The binder covered a patch on a response regulator from Halobacteria, made up of the target's first helix, the loop leading into it and several neighbouring loops. This surface placed exposed hydrophobic side chains beside a cluster of acidic ones.

Target sequence: MADVLIVEDLGLQRAVLRGFLSTTHTVVGEATTEREAVRLARHHAPDVVVMDLNLERGNGVEATAVIKTLDPSIAVVVSTVTVTEAVREQAMEAGADAYLSKPYGKADLLEAIESTLG

Starting sequence of the 90-residue minibinder: MTEEEIEELIERYGEWNRKALDRVERGEVDLHEVVREDFRRLVESVSFSDLSETKRVELLALAQFVIDNRSRVPEEAYRAAEEARRRLLA

This is the structural model for those sequences.
């Protein structure tokens, strides 16, 4: 069981993520922007951040880099519908611990989170 | 992005969005509230010229999802989705 912060600007998509996570983990916060993601990560010190890179205002890659700089022990699992390897590489360079391309199932997300907690 | 990449993104976002319907049917998600907030943001976002192509596609997929589920959303959300779609396609 881990404390998870969700970063996703669309409520419909956050609802899917909350549903996947709520049976196994604790969702300690939900952010919709890069600035909010960094603020809540600092405040809650979650075990894992589930980070959507495609934010209306802000950049999930930059948010990942800032969070990993603030506290490298916070794992970042990227959860996004990206179409380019360049964005994937940027996320991994920023310190992402796992990368999931939507659409995926609950088991995939839980497994990715488990892999970062070991 | 190519037209094929755009179509694939729309389909993938649509599949992801449909997962929310399972939760609505189980009473775990209030679609009226979620859709209302998302469509207020859609209208505001479309007025910004700095939307990335990927974000535009994501918002198109959301708008289409609401249009396809008209019977489950407030009329104002349906109307906002139609307007957002027109703006995003312009």
């Amino acid at each position: 069981m881990a404390d998870v912060l969700i970063v996703e600007d669309l409520g419909l998509q956050r609802a899917v993520l909350r549903g996947f996570l709520s049976t196994t983990h604790t969702v300690v916060g939900e952010a919709t922007t890069e600035r909010e993601a960094v603020r809540l990560a600092r405040h809650h010190a979650p075990d894992v951040v589930v980070m959507d890179l495609n934010l209306e205002r802000g950049n999930g890659v930059e948010a990942t880099a800032v969070i990993k700089t603030l506290d490298p022990s916070i794992a970042v699992v990227v959860s996004t519908v990206t179409v380019t390897e360049a964005v994937r590489e940027q996320a991994m360079e920023a310190g992402a611990d796992a990368y999931l391309s939507k659409p995926y199932g609950k088991a995939d997300l839980l497994e990715a989170i488990e892999s970062t907690l070991g | 992005m190519t037209e094929e990449e755009i179509e694939e993104l729309i389909e993938r976002y649509g599949e992801w969005n449909r997962k929310a319907l399972d939760r609505v049917e189980r009473g775990e998600v209030d679609l009226h509230e979620v859709v209302r907030e998302d469509f207020r943001r859609l209208v505001e976002s479309v007025s910004f010229s700095d939307l990335s192509e990927t974000k535009r596609v994501e918002l198109l997929a959301l708008a289409q999802f609401v249009i396809d589920n008209r019977s489950r959303v407030p009329e104002e959300a349906y109307r906002a989705a139609e307007e957002a779609r027109r703006r995003l396609l312009a």

Binder helix 1 lay along the target's first helix and reached its Val81 and Pro103. Binder helices 2 and 3 met the target from Asp9 to Gln13 and from Asn54 to Glu56. Each step below mutated the working design, meaning the best design up to that point. All structures, and all gains, losses and neutral effects, were computational estimates rather than measurements.

## Step 1: R23H/F48Y

In the binder, Arg23 of helix 1 rested against the target's Gly19, while the loop residue Phe48 only grazed the target's Arg57. The model suggested that R23H/F48Y left affinity higher than before, and both mutations were kept. His23 retained the Gly19 contact and Tyr48 made no lasting contact, while the binder's Tyr13 and Trp16 gained interactions with the target's Gln13. Helix 1 may have settled more closely, but neither mutation could be credited alone.

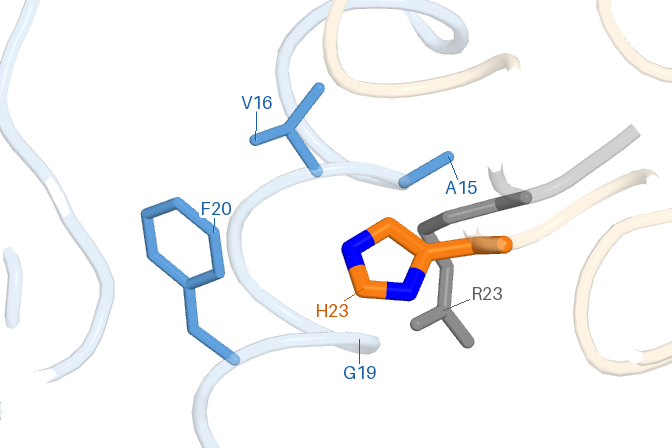
R23H, with the old side chain in gray, the new one in orange and target residues Ala15, Val16, Gly19 and Phe20 in blue. In every panel, a dashed line is a polar contact in that particular model; the text follows the consensus of the predictions, so the two can differ.

## Step 2: L62Y

Leu62, on binder helix 3, lay against the target's Leu10 and Leu12. The L62Y variant was predicted to be a better binder than the working design, and replaced it. Tyr62 touched the same leucines, and its broad ring probably covered them more fully.

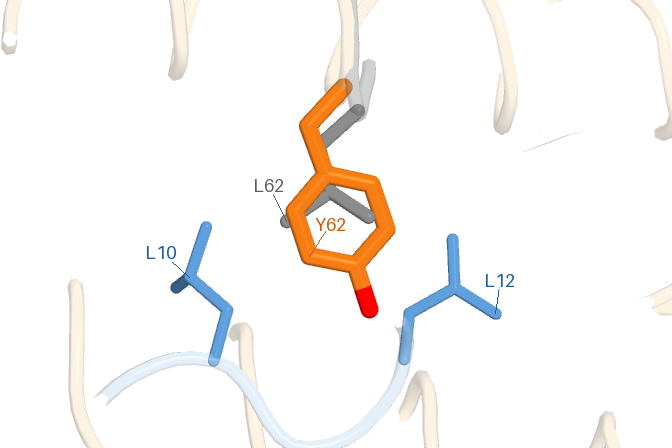
L62Y beside target residues Leu10 and Leu12.

## Step 3: K19Y/D38E

The binder's Lys19 touched the target's Val16 and hydrogen-bonded to its Tyr104 backbone. Asp38, on binder helix 2, hydrogen-bonded to the target backbone at Gly11 and Leu12. Introducing K19Y/D38E sharply lowered predicted affinity, and the pair was discarded.

Tyr19 shifted to the target's Phe20, and Glu38 lost the bond to Leu12. Backbone NH groups exposed at the start of a helix suit a well-placed carboxylate, so glutamate's extra length may have spoiled the fit, although K19Y could also have contributed.

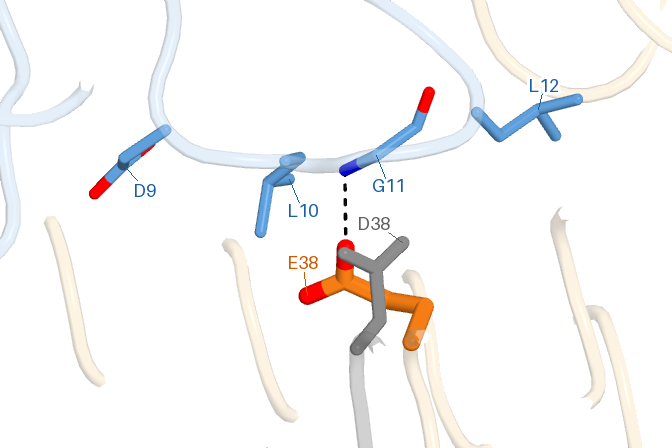
D38E beside target residues Asp9, Leu10, Gly11 and Leu12.

## Step 4: N17V

Asn17, on binder helix 1, leaned on the target's Leu12. Owing to N17V, the modelled complex weakened greatly, so asparagine stayed. Val17 only brushed the target's Leu12 and Gln13, and the binder's Tyr13 lost its hydrogen bond to the target's Asn54. Though more hydrophobic, the branched valine may have fitted this helical site poorly.

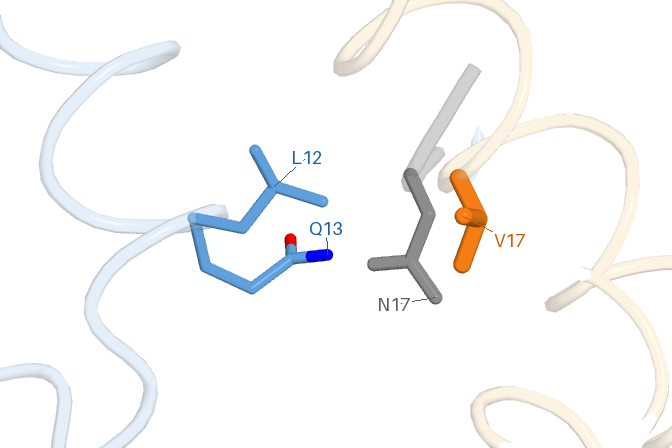
N17V beside target residues Leu12 and Gln13.

## Step 5: Y62Q

The binder's Tyr62 covered the target's Leu10 and Leu12. The interface after Y62Q was predicted to be far less stable, and tyrosine was retained. Gln62 reached Leu12 but not Leu10. Together with step 2, this suggested that the site favored a large nonpolar surface spanning both leucines.

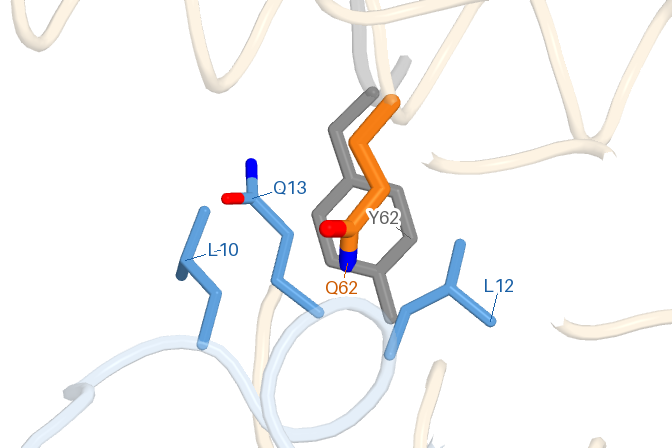
Y62Q beside target residues Leu10, Leu12 and Gln13.

## Step 6: V57A

Val57, on binder helix 3, had no persistent contact with the target. The model suggested that V57A left affinity about where it was, and the mutation was not adopted. Ala57 also stayed clear of the target, which probably explained the tolerance.

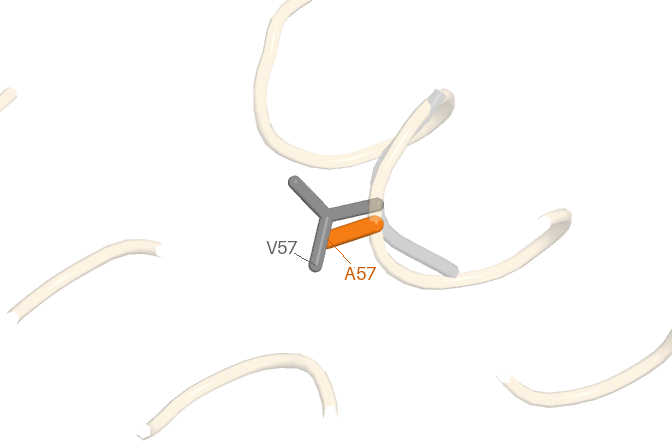
V57A, with no target residue near enough to be drawn.

## Step 7: E15R

Glu15, on binder helix 1, rested on the target's Pro103. The E15R variant was predicted to bind about as well as the working design, which stayed unchanged. Arg15 met the same proline, suggesting that this contact depended little on charge.

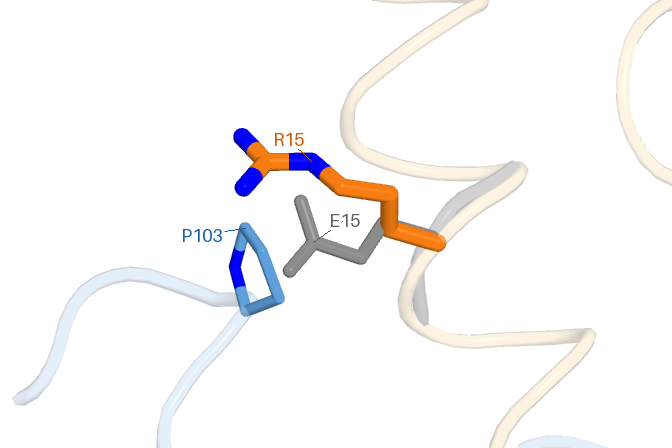
E15R beside target residue Pro103.

## Step 8: D38S

The binder's Asp38 sat against the target's Leu10 and Gly11 and bonded to its backbone at Gly11 and Leu12. Introducing D38S greatly lowered computed affinity, and aspartate stayed. Ser38 kept only the hydrogen bond to Gly11. A short, neutral hydroxyl apparently could not replace a carboxylate bridging the start of the target helix.

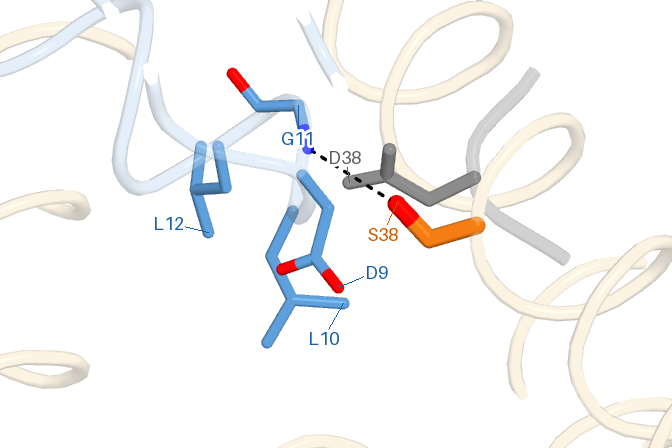
D38S beside target residues Asp9, Leu10, Gly11 and Leu12.

## Step 9: V34R/F65L

Val34, on binder helix 2, touched the target's Gly11 and Leu12, and Phe65, on helix 3, met the same leucine. Owing to V34R/F65L, the predicted complex weakened, and neither mutation was kept.

Arg34 left Leu12 and formed a salt bridge with the target's Glu30, but also approached its positively charged Arg14 and Arg18. Leu65 scarcely reached Leu12. Charge repulsion, poorer coverage of that leucine or both may have outweighed the new bridge.

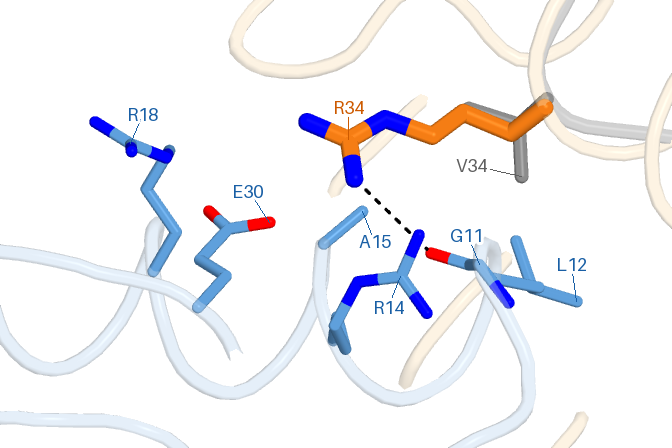
V34R among target residues Gly11, Leu12, Arg14, Ala15, Arg18 and Glu30.

## Step 10: L31Y

Leu31, on binder helix 2, made only glancing contact with the target's Leu12. The modelled interface after L31Y was plausibly more stable, and the mutation joined the working design.

Tyr31 itself made no lasting target contact. Elsewhere, the binder's Val24 gained contact with the target's Leu12 and Ala15. The binder's Trp16 gained a hydrogen bond to the target's Gln13, although it and the binder's Asn17 lost some packing. The benefit was probably indirect, perhaps through a shift in how the binder's helices sat together.

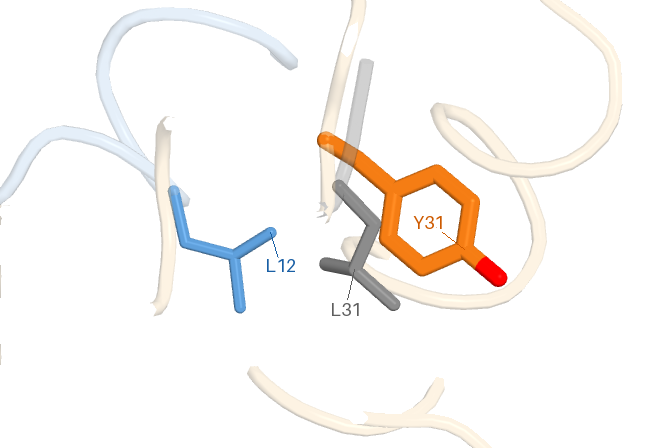
L31Y with target residue Leu12.

## Step 11: H23L/L59V

The binder's His23 now lay against the target's Val16 and Phe20, while Leu59, on binder helix 3, touched the target's Leu10. The model suggested that H23L/L59V left affinity far lower than before, and the pair was dropped. Leu23 kept the histidine's partners, whereas the shorter Val59 no longer reached Leu10. That gap offered a likely explanation, but the two mutations were not tested separately.

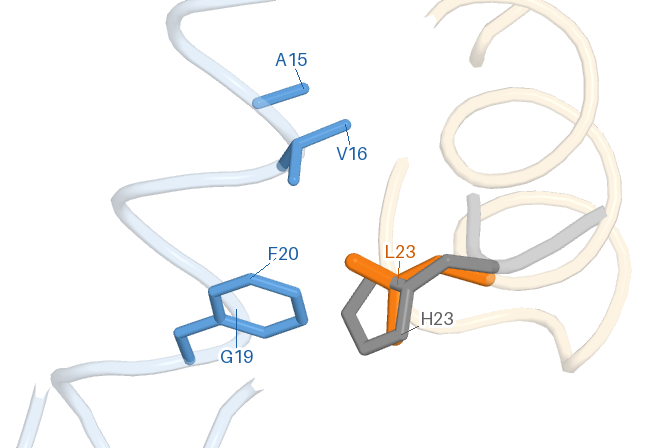
H23L beside target residues Ala15, Val16, Gly19 and Phe20.

## Step 12: K55S

Lys55, on binder helix 3, formed a salt bridge with the target's Asp9, hydrogen-bonded to its Asn54 and lay along its Asn54 to Glu56 loop. The K55S variant was predicted to be a far worse binder than the working design and was rejected. It could not be placed reliably on the target, so its contacts were unknown. Serine presumably lacked both the reach and the charge for this acidic site.

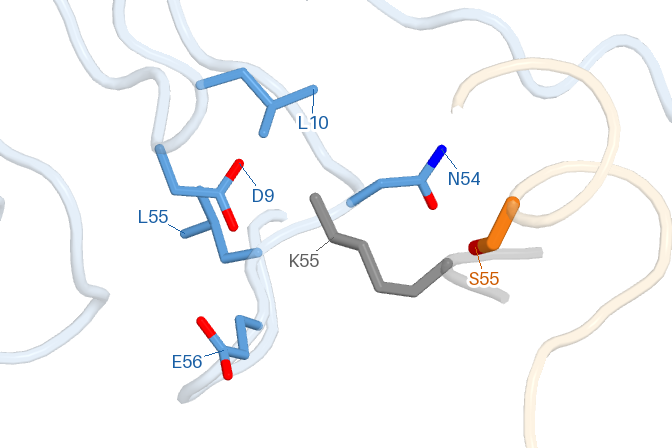
K55S with target residues Asp9, Leu10, Asn54, Leu55 and Glu56.

## Step 13: R12E/E58R

Arg12, on binder helix 1, touched the target's Val81 and Pro103 and hydrogen-bonded to its Ser101 and the backbone of its Lys102. Glu58, on binder helix 3, bonded to the target's Gln13 and Asn54, close to its acidic Glu8, Asp9 and Asp52. Introducing R12E/E58R lowered predicted affinity severely, and both mutations were discarded.

No dependable bound arrangement emerged, so contacts could not explain the loss. Placing arginine near the acids might have eased repulsion, but any such benefit was apparently outweighed by disruption at one or both positions.

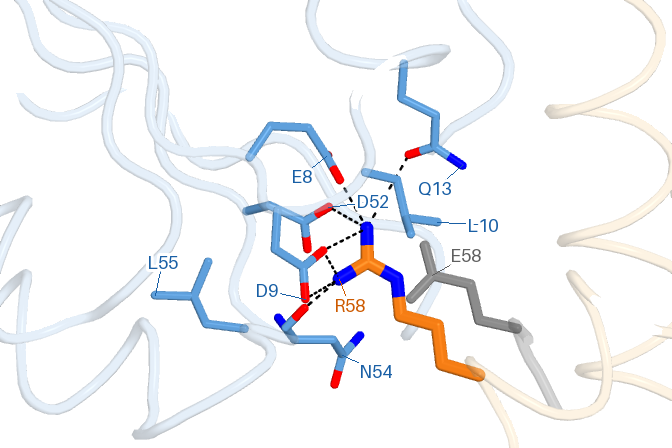
E58R with target residues Glu8, Asp9, Gln13, Asp52 and Asn54.

## Step 14: K19F/K55N

The binder's Lys19 now touched the target's Pro103, while its Lys55 linked the target's Asp9 and Asn54 loop. Owing to K19F/K55N, the computed complex weakened greatly, and both lysines stayed. Phe19 met the target's Phe20, and Asn55 still touched the loop but formed no salt bridge. As in step 12, losing the charge at position 55 was a plausible cause, though K19F may have shared responsibility.

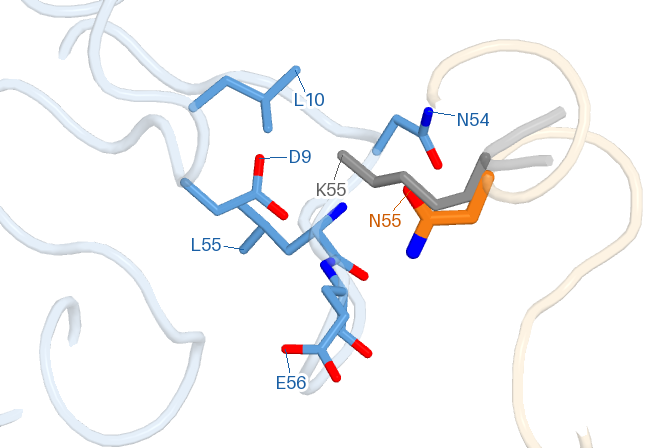
K55N beside target residues Asp9, Leu10, Asn54, Leu55 and Glu56.

## Step 15: R12V

The binder's Arg12 reached from the target's Val81 to its Ser101, Lys102 and Pro103. The modelled interface after R12V was plausibly as stable as before, and the working design was unchanged. Val12 kept only the Val81 contact, so the arginine's hydrogen bonds appeared dispensable. The loss in step 13 therefore more likely arose from the new negative charge at position 12, from E58R or from both.

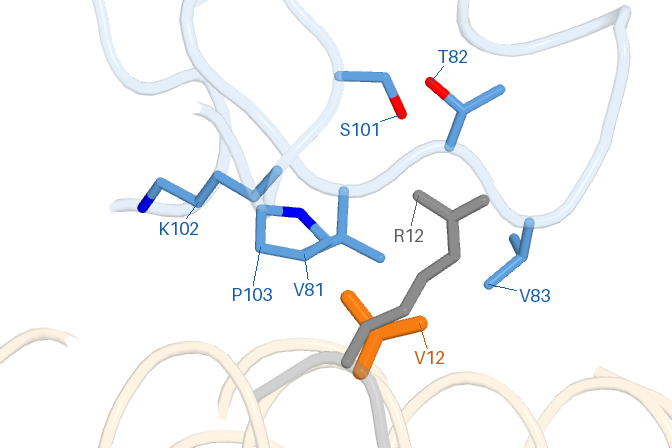
R12V with target residues Val81, Ser101, Lys102 and Pro103.

## Step 16: D38Y

The binder's Asp38 still bonded to the target backbone at Gly11 and Leu12. The model suggested that D38Y left affinity far lower than before, and it was rejected. Tyr38 lay against the target's Asp9 and Leu10 but made neither backbone bond. Every replacement tried here had lost the bond to Leu12, suggesting that aspartate's particular length and geometry mattered.

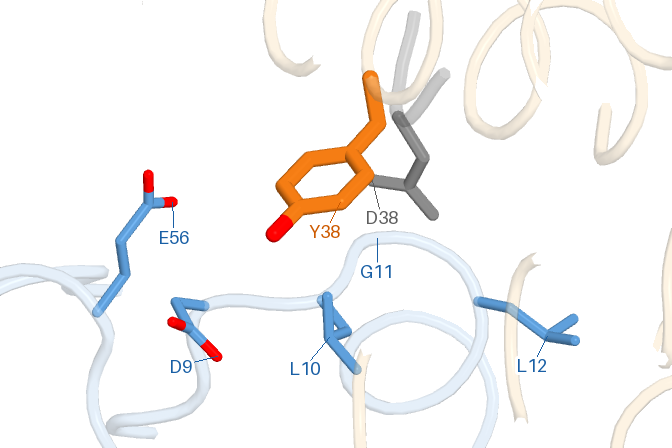
D38Y beside target residues Asp9, Leu10, Gly11, Leu12 and Glu56.

## Step 17: R41N

Arg41, on binder helix 2, formed a salt bridge with the target's Glu56. The R41N variant was predicted to be about as good a binder as the working design, and was not carried forward. Asn41 had no consistent target contact, so the bridge seemed to contribute little, as is common for ion pairs exposed to water.

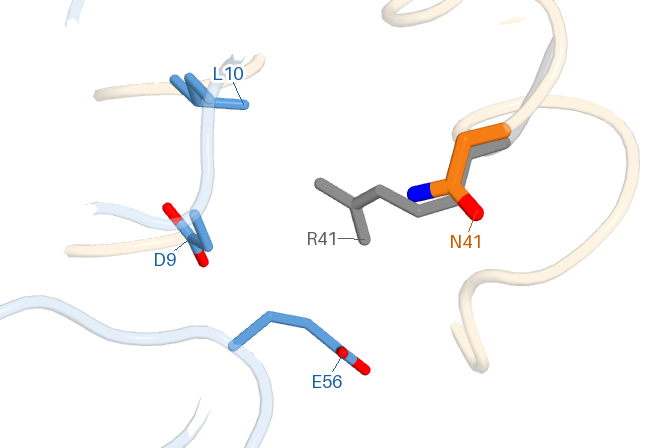
R41N with target residues Asp9, Leu10 and Glu56.

## Step 18: E15L/R41A

The binder's Glu15 and Arg41 contacted the target's Pro103 and Glu56, respectively. Introducing E15L/R41A lowered predicted affinity sharply, and the pair was discarded. Leu15 still touched Pro103, while Ala41 lost contact with the target. The contacts did not explain this result, since R41N had given up the same bridge without evident cost.

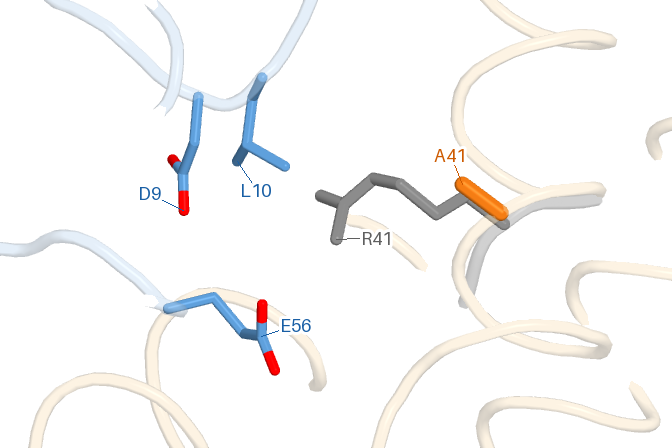
R41A with target residues Asp9, Leu10 and Glu56.

## The final design

The best design overall was the one reached in step 10. It carried R23H/L31Y/F48Y/L62Y and was predicted to bind far better than the starting design.

Final sequence: MTEEEIEELIERYGEWNRKALDHVERGEVDYHEVVREDFRRLVESVSYSDLSETKRVELLAYAQFVIDNRSRVPEEAYRAAEEARRRLLA

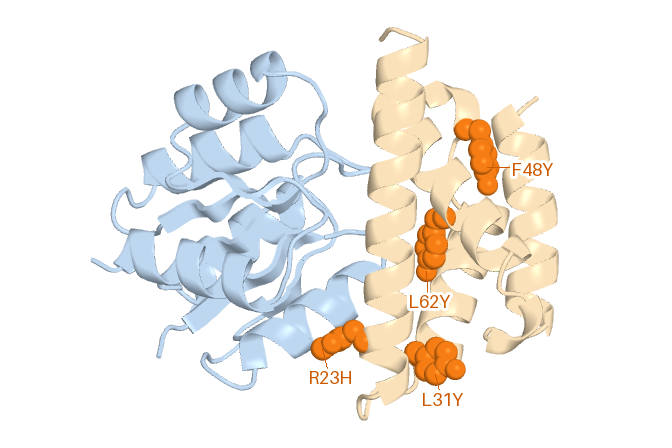
The final complex, with the target in pale blue, the binder in pale orange and side chains that differ from the start as orange spheres.

## What this target wanted from a binder

The predictions favored a binder that enclosed the target's Asp9 to Leu12 segment. The clearest preferences were for aspartate at binder position 38 to bond to the exposed backbone, a long, positive lysine at 55 to pair with the target's Asp9, and a broad tyrosine ring at 62 to cover its Leu10 and Leu12. Asparagine was preferred to valine at 17, and tyrosine at 31 helped, apparently indirectly. Support for the binder's His23, Val34, Tyr48, Glu58, Leu59 and Phe65 came only from paired mutations, and its extensively packed Trp16 was never varied.

The predictions disfavored lengthening, shortening or neutralizing the binder's Asp38, replacing its Lys55 with a short neutral residue, and uncovering the target's two leucines. Binder positions 12, 15, 41 and 57 each tolerated a single substitution, but other residues at the first three appeared in pairs that fared poorly, so tolerance of one side chain did not establish tolerance of all.